User: My target is peptidase S24 from Escherichia, and my binder is a nanobody. What site does it face?

Target: MKNSSITSCVQLVGEIPANTFAVVLESDSMSTSGGGVSIPNGSTVFVAPDRTAQPGNIVLALPKGTTTPVIRKLEIEGPDILLVPTNPRYPSIMLDDLSCILGVCFKIQQDI

Starting nanobody: EVQLVESGGGLVQAGGSLRLSCAASGFTLPILLMDWYRQAPGKQRVVVASIRLNGDASYSNSVKGRFTISRDNAKNTVYLQMNSLKPEDTAVYYCAATTVLRTGRADVYWGQGTQVTVSS

Predicted structure:
């Protein structure tokens, strides 16, 4: 299977959100075999800082008092704002507000 | 060299207004988040307002409705318009900027701070 640079380049050029940047996820916190979103350790994750985060989005966030951003699913349950991993071995993080969200993740890419 | 330089602080009477500025220079990565913090004497530094690259802003409850954060991405400058100032707003105000490296690590940069004093 080919993750052709031409196909990826066209998608990146034609449909890339403004100010998109990429980070490498060095964690299995978003790895799962249980259906839904799975982001393998080592994936390049494309992040749109100009998108407003909505419940259900995968986000890049820097919780206050930390130096390593996390990639998590944003869930809002009543007054509670949660950053939820897809890997149940990792804890959810409760946020006071949405200010620590740095952008919405919208695409992953892996090299083989 | 990365720098954040705050300006616009000073002495003002209660009910007055000030506009703080924070000019960012030397950044080679997008500044994803800019914050204003404040620190009153003997107290911990607390966030007052935040603005994301897309312009989405958030405020602490103590300043909501009185303060407005804005940013000019072309100038890499963030502003804090402070209206209806109270003596409780007296503090050193700090600008902070957050970038993220491709490795996934965040860097947070701080200015030197600007004094705001609100007399009753």
């Amino acid at each position: 299977m080919k993750n052709s640079s031409i196909t990826s380049c066209v998608q990146l050029v034609g449909e890339i959100p403004a100010n998109t940047f990429a980070v490498v996820l060095e964690s299995d916190s978003m790895s799962t075999s249980g259906g839904g979103v799975s982001i393998p350790n080592g994936s390049t994750v494309f992040v749109a800082p100009d998108r407003t985060a909505q419940p259900g989005n995968i986000v890049l966030a820097l919780p206050k008092g930390t130096t390593t951003p996390v990639i998590r699913k944003l869930e809002i349950e009543g007054p509670d704002i949660l950053l939820v991993p897809t890997n149940p071995r990792y804890p959810s993080i409760m946020l006071d507000d949405l200010s620590c969200i740095l952008g919405v993740c919208f695409k992953i890419q892996q090299d083989i | 060299e990365v720098q954040l330089v705050e300006s616009g602080g000073g002495l003002v009477q209660a009910g007055g207004s000030l506009r703080l500025s924070c000019a960012a220079s030397g950044f080679t990565l997008p500044i994803l988040l800019m914050d204003w913090y404040r620190q009153a004497p003997g107290k911990q530094r607390v966030v007052v307002a935040s603005i994301r690259l897309n312009g989405d802003a958030s405020y602490s409850n103590s300043v909501k409705g009185r303060f407005t954060i804005s940013r000019d991405n072309a100038k890499n400058t963030v502003y804090l318009q402070m209206n209806s100032l109270k003596p409780e707003d007296t503090a050193v105000y700090y600008c902070a900027a957050t970038t993220v490296l491709r490795t996934g690590r965040a860097d947070v940069y701080w200015g030197q701070g600007t004094q705001v004093t609100v007399s009753s």

Model: The site combines hydrophobic strand residues, including target Phe21, Leu60 and Leu102, with loops carrying Pro49, Asp50 and Pro69. Every structure and binding outcome here is computed, not measured. Numbering is sequential along each chain and follows no antibody scheme.

User: Does tyrosine in place of binder Leu33 reduce binding?

Model: Yes, it reduces predicted binding. This CDR1 leucine rests against target Leu102, while the variant has no reliable modelled position. A larger ring with a polar tip may suit that hydrophobic contact poorly.

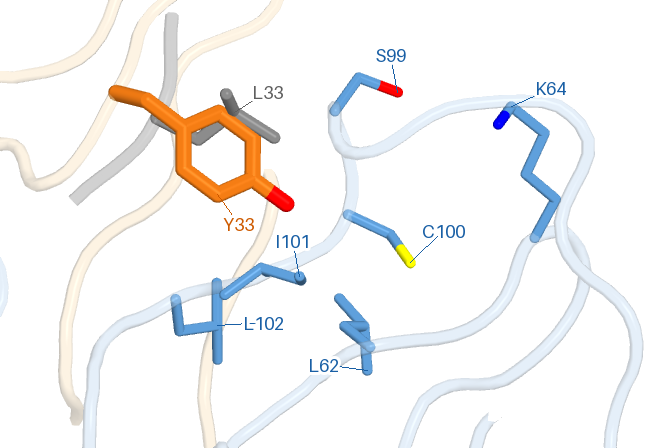
Tyrosine (orange) in place of binder Leu33 (gray), with target residues including Lys64 and Leu102 in blue. These views use one predicted model apiece and draw its polar contacts as dashes; the text follows the consensus of the predictions, so the two can differ.

User: True or false: tyrosine in place of binder Leu101 changes binding very little.

Model: False; predicted binding improves. Either residue at this CDR3 position only grazes target Val23. Elsewhere, binder Thr98 gains contact with target Leu102, and binder Ala106 loses a backbone hydrogen bond to target Thr67. These changes don't clearly explain the gain, but this variant becomes the running best.

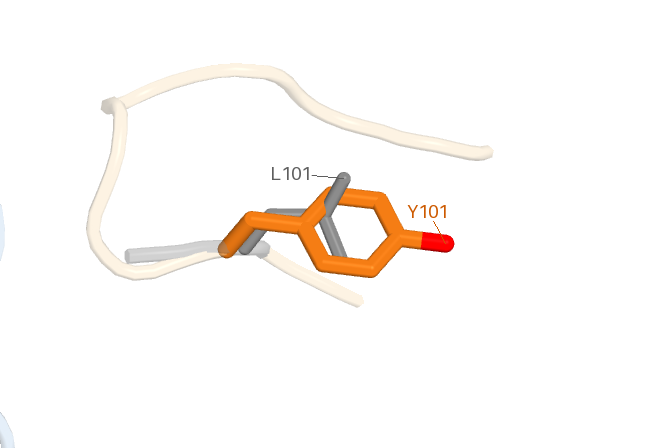
Tyrosine in place of binder Leu101, with no target residue near enough to draw.

User: With isoleucine in place of binder Val100, does the nanobody hold on any differently?

Model: Yes, its predicted hold weakens. In the running best, this CDR3 valine contacts target Leu60, and isoleucine also reaches target Phe21, Val23 and Pro69. The added hydrophobic contact leaves the loss unexplained. The running best is unchanged.

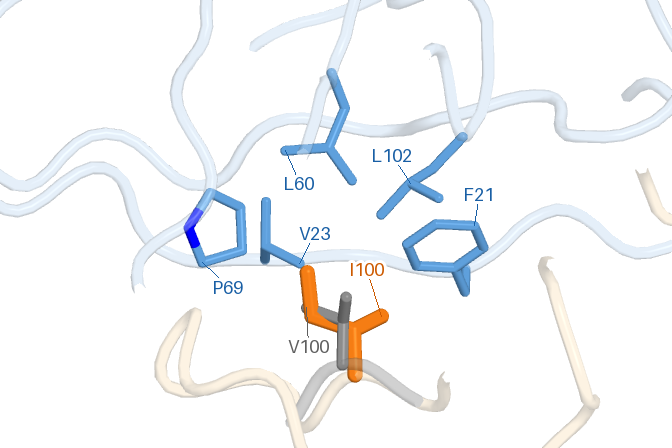
Isoleucine in place of binder Val100, near target Phe21, Val23, Leu60 and Pro69.

User: I need a binder at least as good as the running best. Does proline in place of its Leu32 clear that bar?

Model: No, it is predicted to fall short. This CDR1 leucine nestles among target Phe21, Pro49 and Leu102, and with proline no dependable complex emerges. Proline is shorter and constrains the backbone, so it may fill that patch poorly.

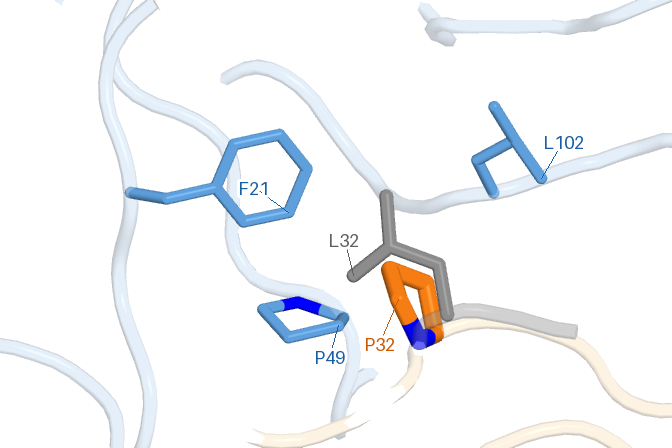
Proline in place of binder Leu32, near target Phe21, Pro49 and Leu102.

User: Does isoleucine in place of binder Ser50 reduce binding?

Model: Yes, predicted binding drops sharply. This CDR2 serine lightly brushes target Lys64 and Ser99, and the variant's placement is uncertain. A bulkier, nonpolar side chain may crowd this polar spot.

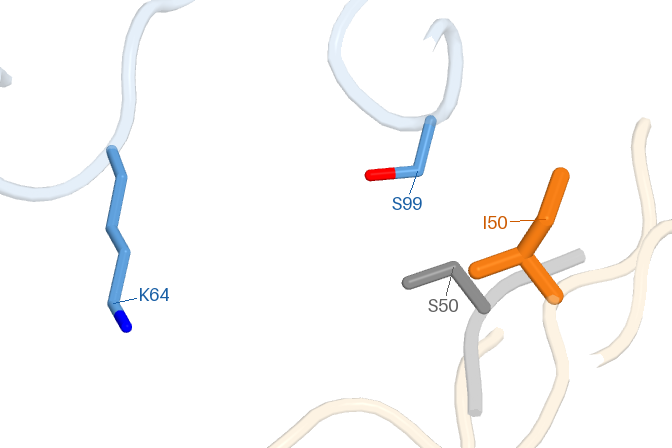
Isoleucine in place of binder Ser50, near target Lys64 and Ser99.

User: True or false: methionine in place of binder Asn54 changes binding very little.

Model: False; modelled binding deteriorates greatly. The CDR2 asparagine lies against target Asp50 and hydrogen-bonds to its backbone. Methionine yields no trustworthy arrangement, perhaps because a long, greasy side chain suits this polar loop badly.

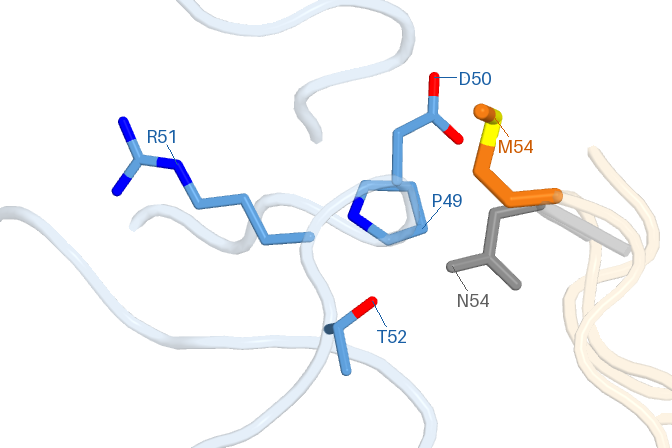
Methionine in place of binder Asn54, near target Pro49, Asp50, Arg51 and Thr52.

User: If we swap in tryptophan in place of binder Arg52, does the hold change?

Model: Yes, the predicted hold is far weaker. This CDR2 arginine hydrogen-bonds to the backbone of target Ile101, whereas the variant cannot be placed reliably. The broad, rigid ring may not fit where a flexible chain does.

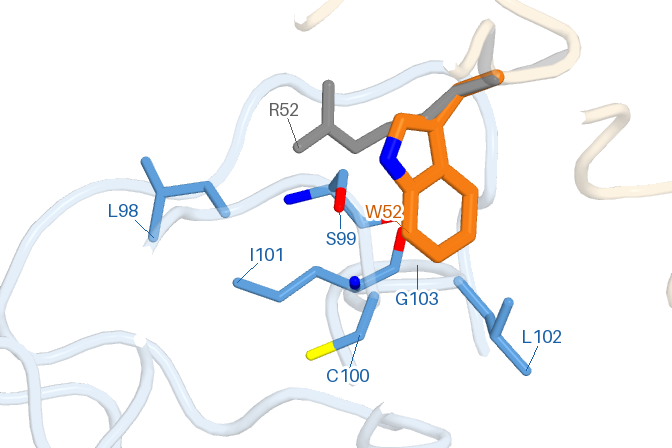
Tryptophan in place of binder Arg52, overlaid on the earlier pose, near target Leu98, Ser99 and Ile101.

User: Does glutamine in place of binder Leu33 at least match the running best?

Model: No, it is predicted to fall far short. Leucine's contact with target Leu102 gives way to an uncertain complex. Together with the tyrosine result, this suggests a preference for a moderately sized, nonpolar side chain.

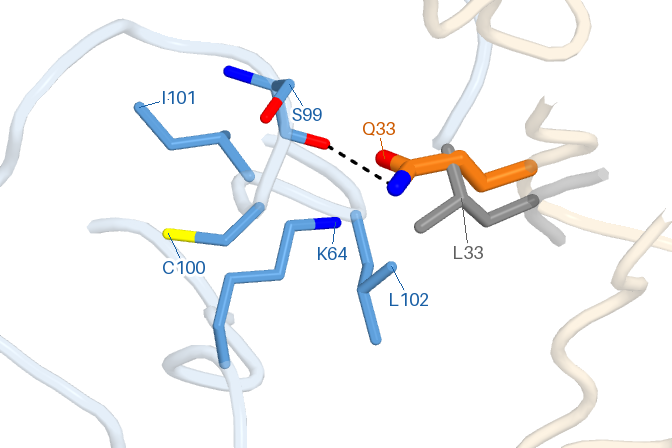
Glutamine in place of binder Leu33, near target Lys64, Ser99 and Leu102.

User: Does isoleucine in place of binder Leu32 reduce binding?

Model: Yes, it greatly reduces predicted binding. Leucine meets target Phe21, Pro49 and Leu102, but its isomer finds no convincing fit. Isoleucine branches closer to the backbone, so shape probably matters as well as hydrophobicity.

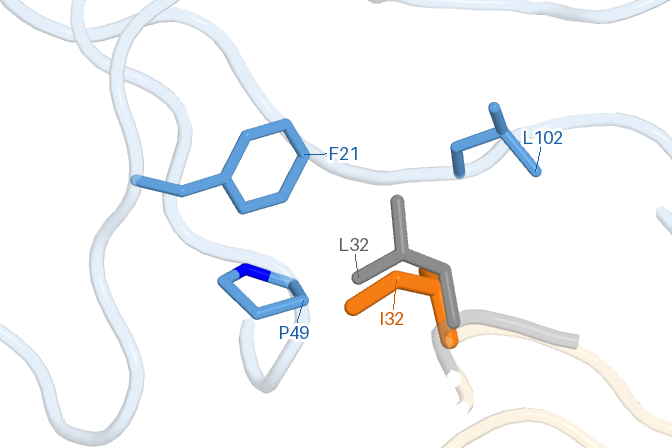
Isoleucine in place of binder Leu32, near target Phe21, Pro49 and Leu102.

User: True or false: valine in place of binder Leu32 changes binding very little.

Model: False; computed binding deteriorates severely, and the variant's contacts are uncertain. Valine branches early like isoleucine and is shorter, so it may fail to reach across the patch that leucine covers.

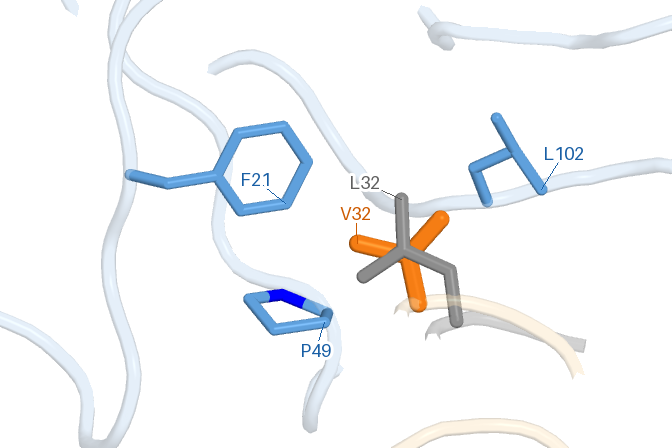
Valine in place of binder Leu32, near target Phe21, Pro49 and Leu102.

User: With threonine in place of binder Arg52, does the nanobody hold on any differently?

Model: Not really; predicted binding is about the same. A contact with target Ser99 replaces the hydrogen bond to target Ile101. Binder Thr98 and Val100 also lose their contacts with target Leu102 and Leu60, respectively. Arginine thus seems dispensable, suggesting that tryptophan's problem is shape. The running best keeps arginine.

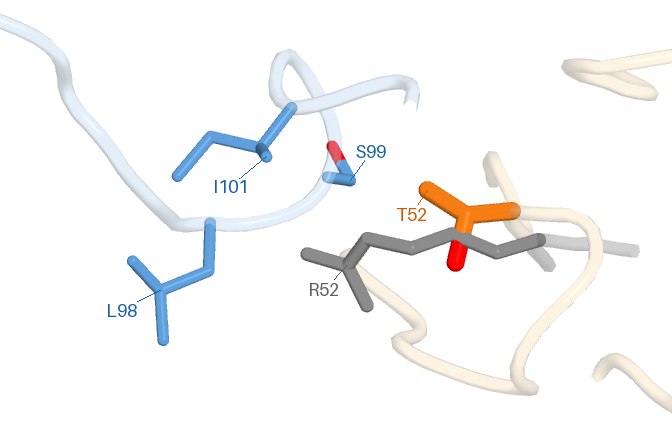
Threonine in place of binder Arg52, near target Leu98, Ser99 and Ile101.

User: Is the variant with tryptophan in place of binder Leu32 at least as good as the running best?

Model: No, its predicted binding is far worse, with no dependable placement. Tryptophan may overfill leucine's space among target Phe21, Pro49 and Leu102. Smaller, equal-sized and larger replacements all lose, which points to a specific fit.

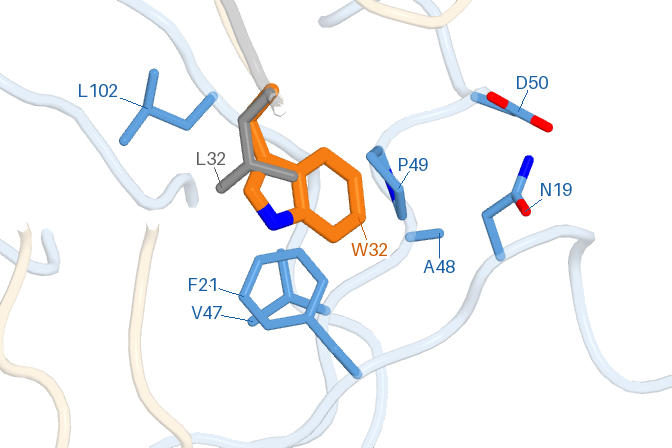
Tryptophan in place of binder Leu32, overlaid on the earlier pose, near target Phe21, Pro49 and Leu102.

User: Does serine in place of binder Gly104 reduce binding?

Model: No, it greatly increases predicted binding. This CDR3 glycine only skims target Val23, Val24 and Pro69. Serine sits against target Glu26 and hydrogen-bonds to it, and a hydroxyl is a natural partner for a carboxylate.

The nanobody also shifts. Its Pro30 meets target Phe21, its Val100 meets target Val23, and its Tyr101 forms a backbone hydrogen bond with target Val24. Meanwhile, its Leu33 leaves target Leu102, its Leu53 leaves target Asn19, and its Asp35 loses a salt bridge to target Lys64. The gain may reflect this whole rearrangement. Ser104 joins Tyr101 in the running best.

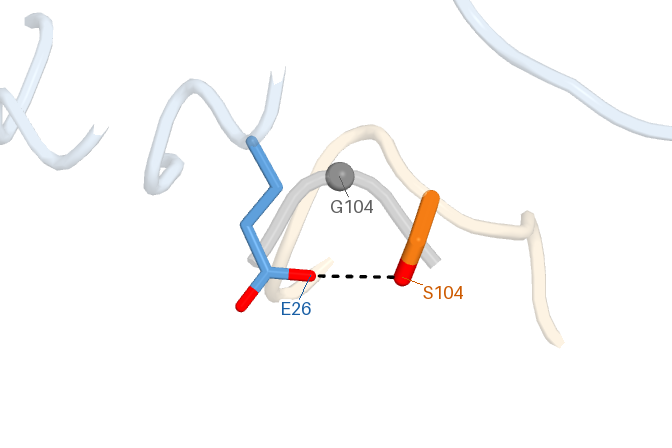
Serine in place of binder Gly104, with the old binder overlaid on the new pose, near target Glu26.

User: True or false: aspartate in place of binder Arg105 changes binding very little.

Model: False; predicted binding deteriorates. Either residue at this CDR3 position makes only glancing contact with target Thr67 and Pro69, so the contacts don't explain it. Negative charge might be unwelcome on a loop that engages target Glu26. Arginine stays.

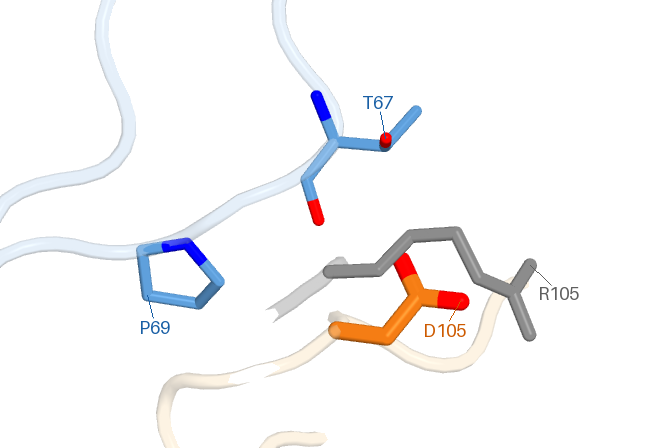
Aspartate in place of binder Arg105, near target Thr67 and Pro69.

User: If the binder takes both serine in place of Asn54 and isoleucine in place of Val100, does its hold change?

Model: Yes, it is predicted to hold on better. In CDR2, asparagine rests against target Asp50, while serine only brushes target Pro49 and Asp50. In CDR3, isoleucine keeps valine's hydrophobic contacts with target Val23 and Pro69.

The contacts offer no clear explanation, and neither mutation can take the credit alone. Isoleucine by itself loses in the earlier pose, so its effect may depend on context. Both mutations enter the running best.

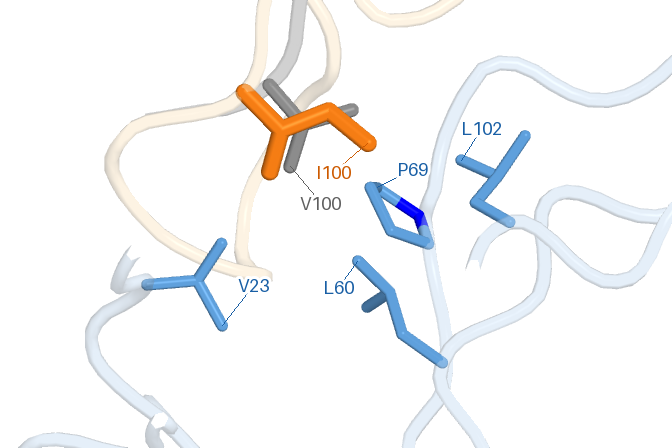
Isoleucine in place of binder Val100, near target Val23, Leu60, Pro69 and Leu102.

User: Does tyrosine in place of binder Thr103 clear the bar set by the running best?

Model: No, it is predicted to fall far short. This CDR3 threonine pairs backbone to backbone with target Val24, touches target Leu25 and Ile71, and hydrogen-bonds to the backbone of target Glu26. Tyrosine gives no reliable complex, probably because its ring cannot fit such close quarters. Threonine stays.

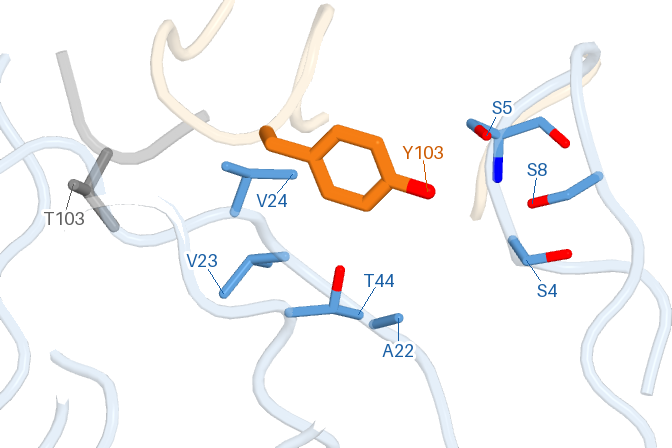
Tyrosine in place of binder Thr103, overlaid on the earlier pose, near target Ser5, Ala22, Val23 and Val24.

User: Which design is best overall?

Model: The nanobody carrying Ser54, Ile100, Tyr101 and Ser104. Its predicted binding is far better than the starting design's, and its interface is modelled with confidence.

Final nanobody: EVQLVESGGGLVQAGGSLRLSCAASGFTLPILLMDWYRQAPGKQRVVVASIRLSGDASYSNSVKGRFTISRDNAKNTVYLQMNSLKPEDTAVYYCAATTIYRTSRADVYWGQGTQVTVSS

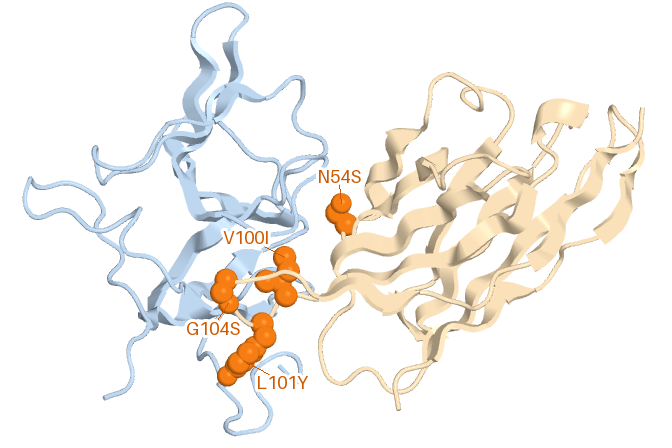
The final complex, with the target pale blue, the binder pale orange and the mutated side chains as orange spheres.

User: What does this target want from a binder?

Model: The predictions favor a CDR3 that hydrogen-bonds to the target's backbone, with binder Tyr101 and a compact Thr103 pairing with target Val24, and binder Ala106 with target Thr67. They also favor polar partners for target Glu26, namely a small hydrogen-bonding residue at binder Ser104, alongside a salt bridge from binder Arg102.

Hydrophobic contacts add support: binder Ile100 against target Val23 and Pro69, binder Pro30 and Leu32 against target Phe21, and binder Leu53 against target Pro49. Binder Arg52 bonds to the backbone of target Leu98, Ser99 and Ile101, though threonine does about as well in the earlier pose. Small polar residues appear to suit binder positions 50 and 54.

On the binder, the predictions argue against large rings at 52 or 103, greasy side chains at 50 or 54, aspartate at 105, and replacing Leu32 or Leu33. Of these warnings, only those for 103 and 105 come from after the nanobody shifts.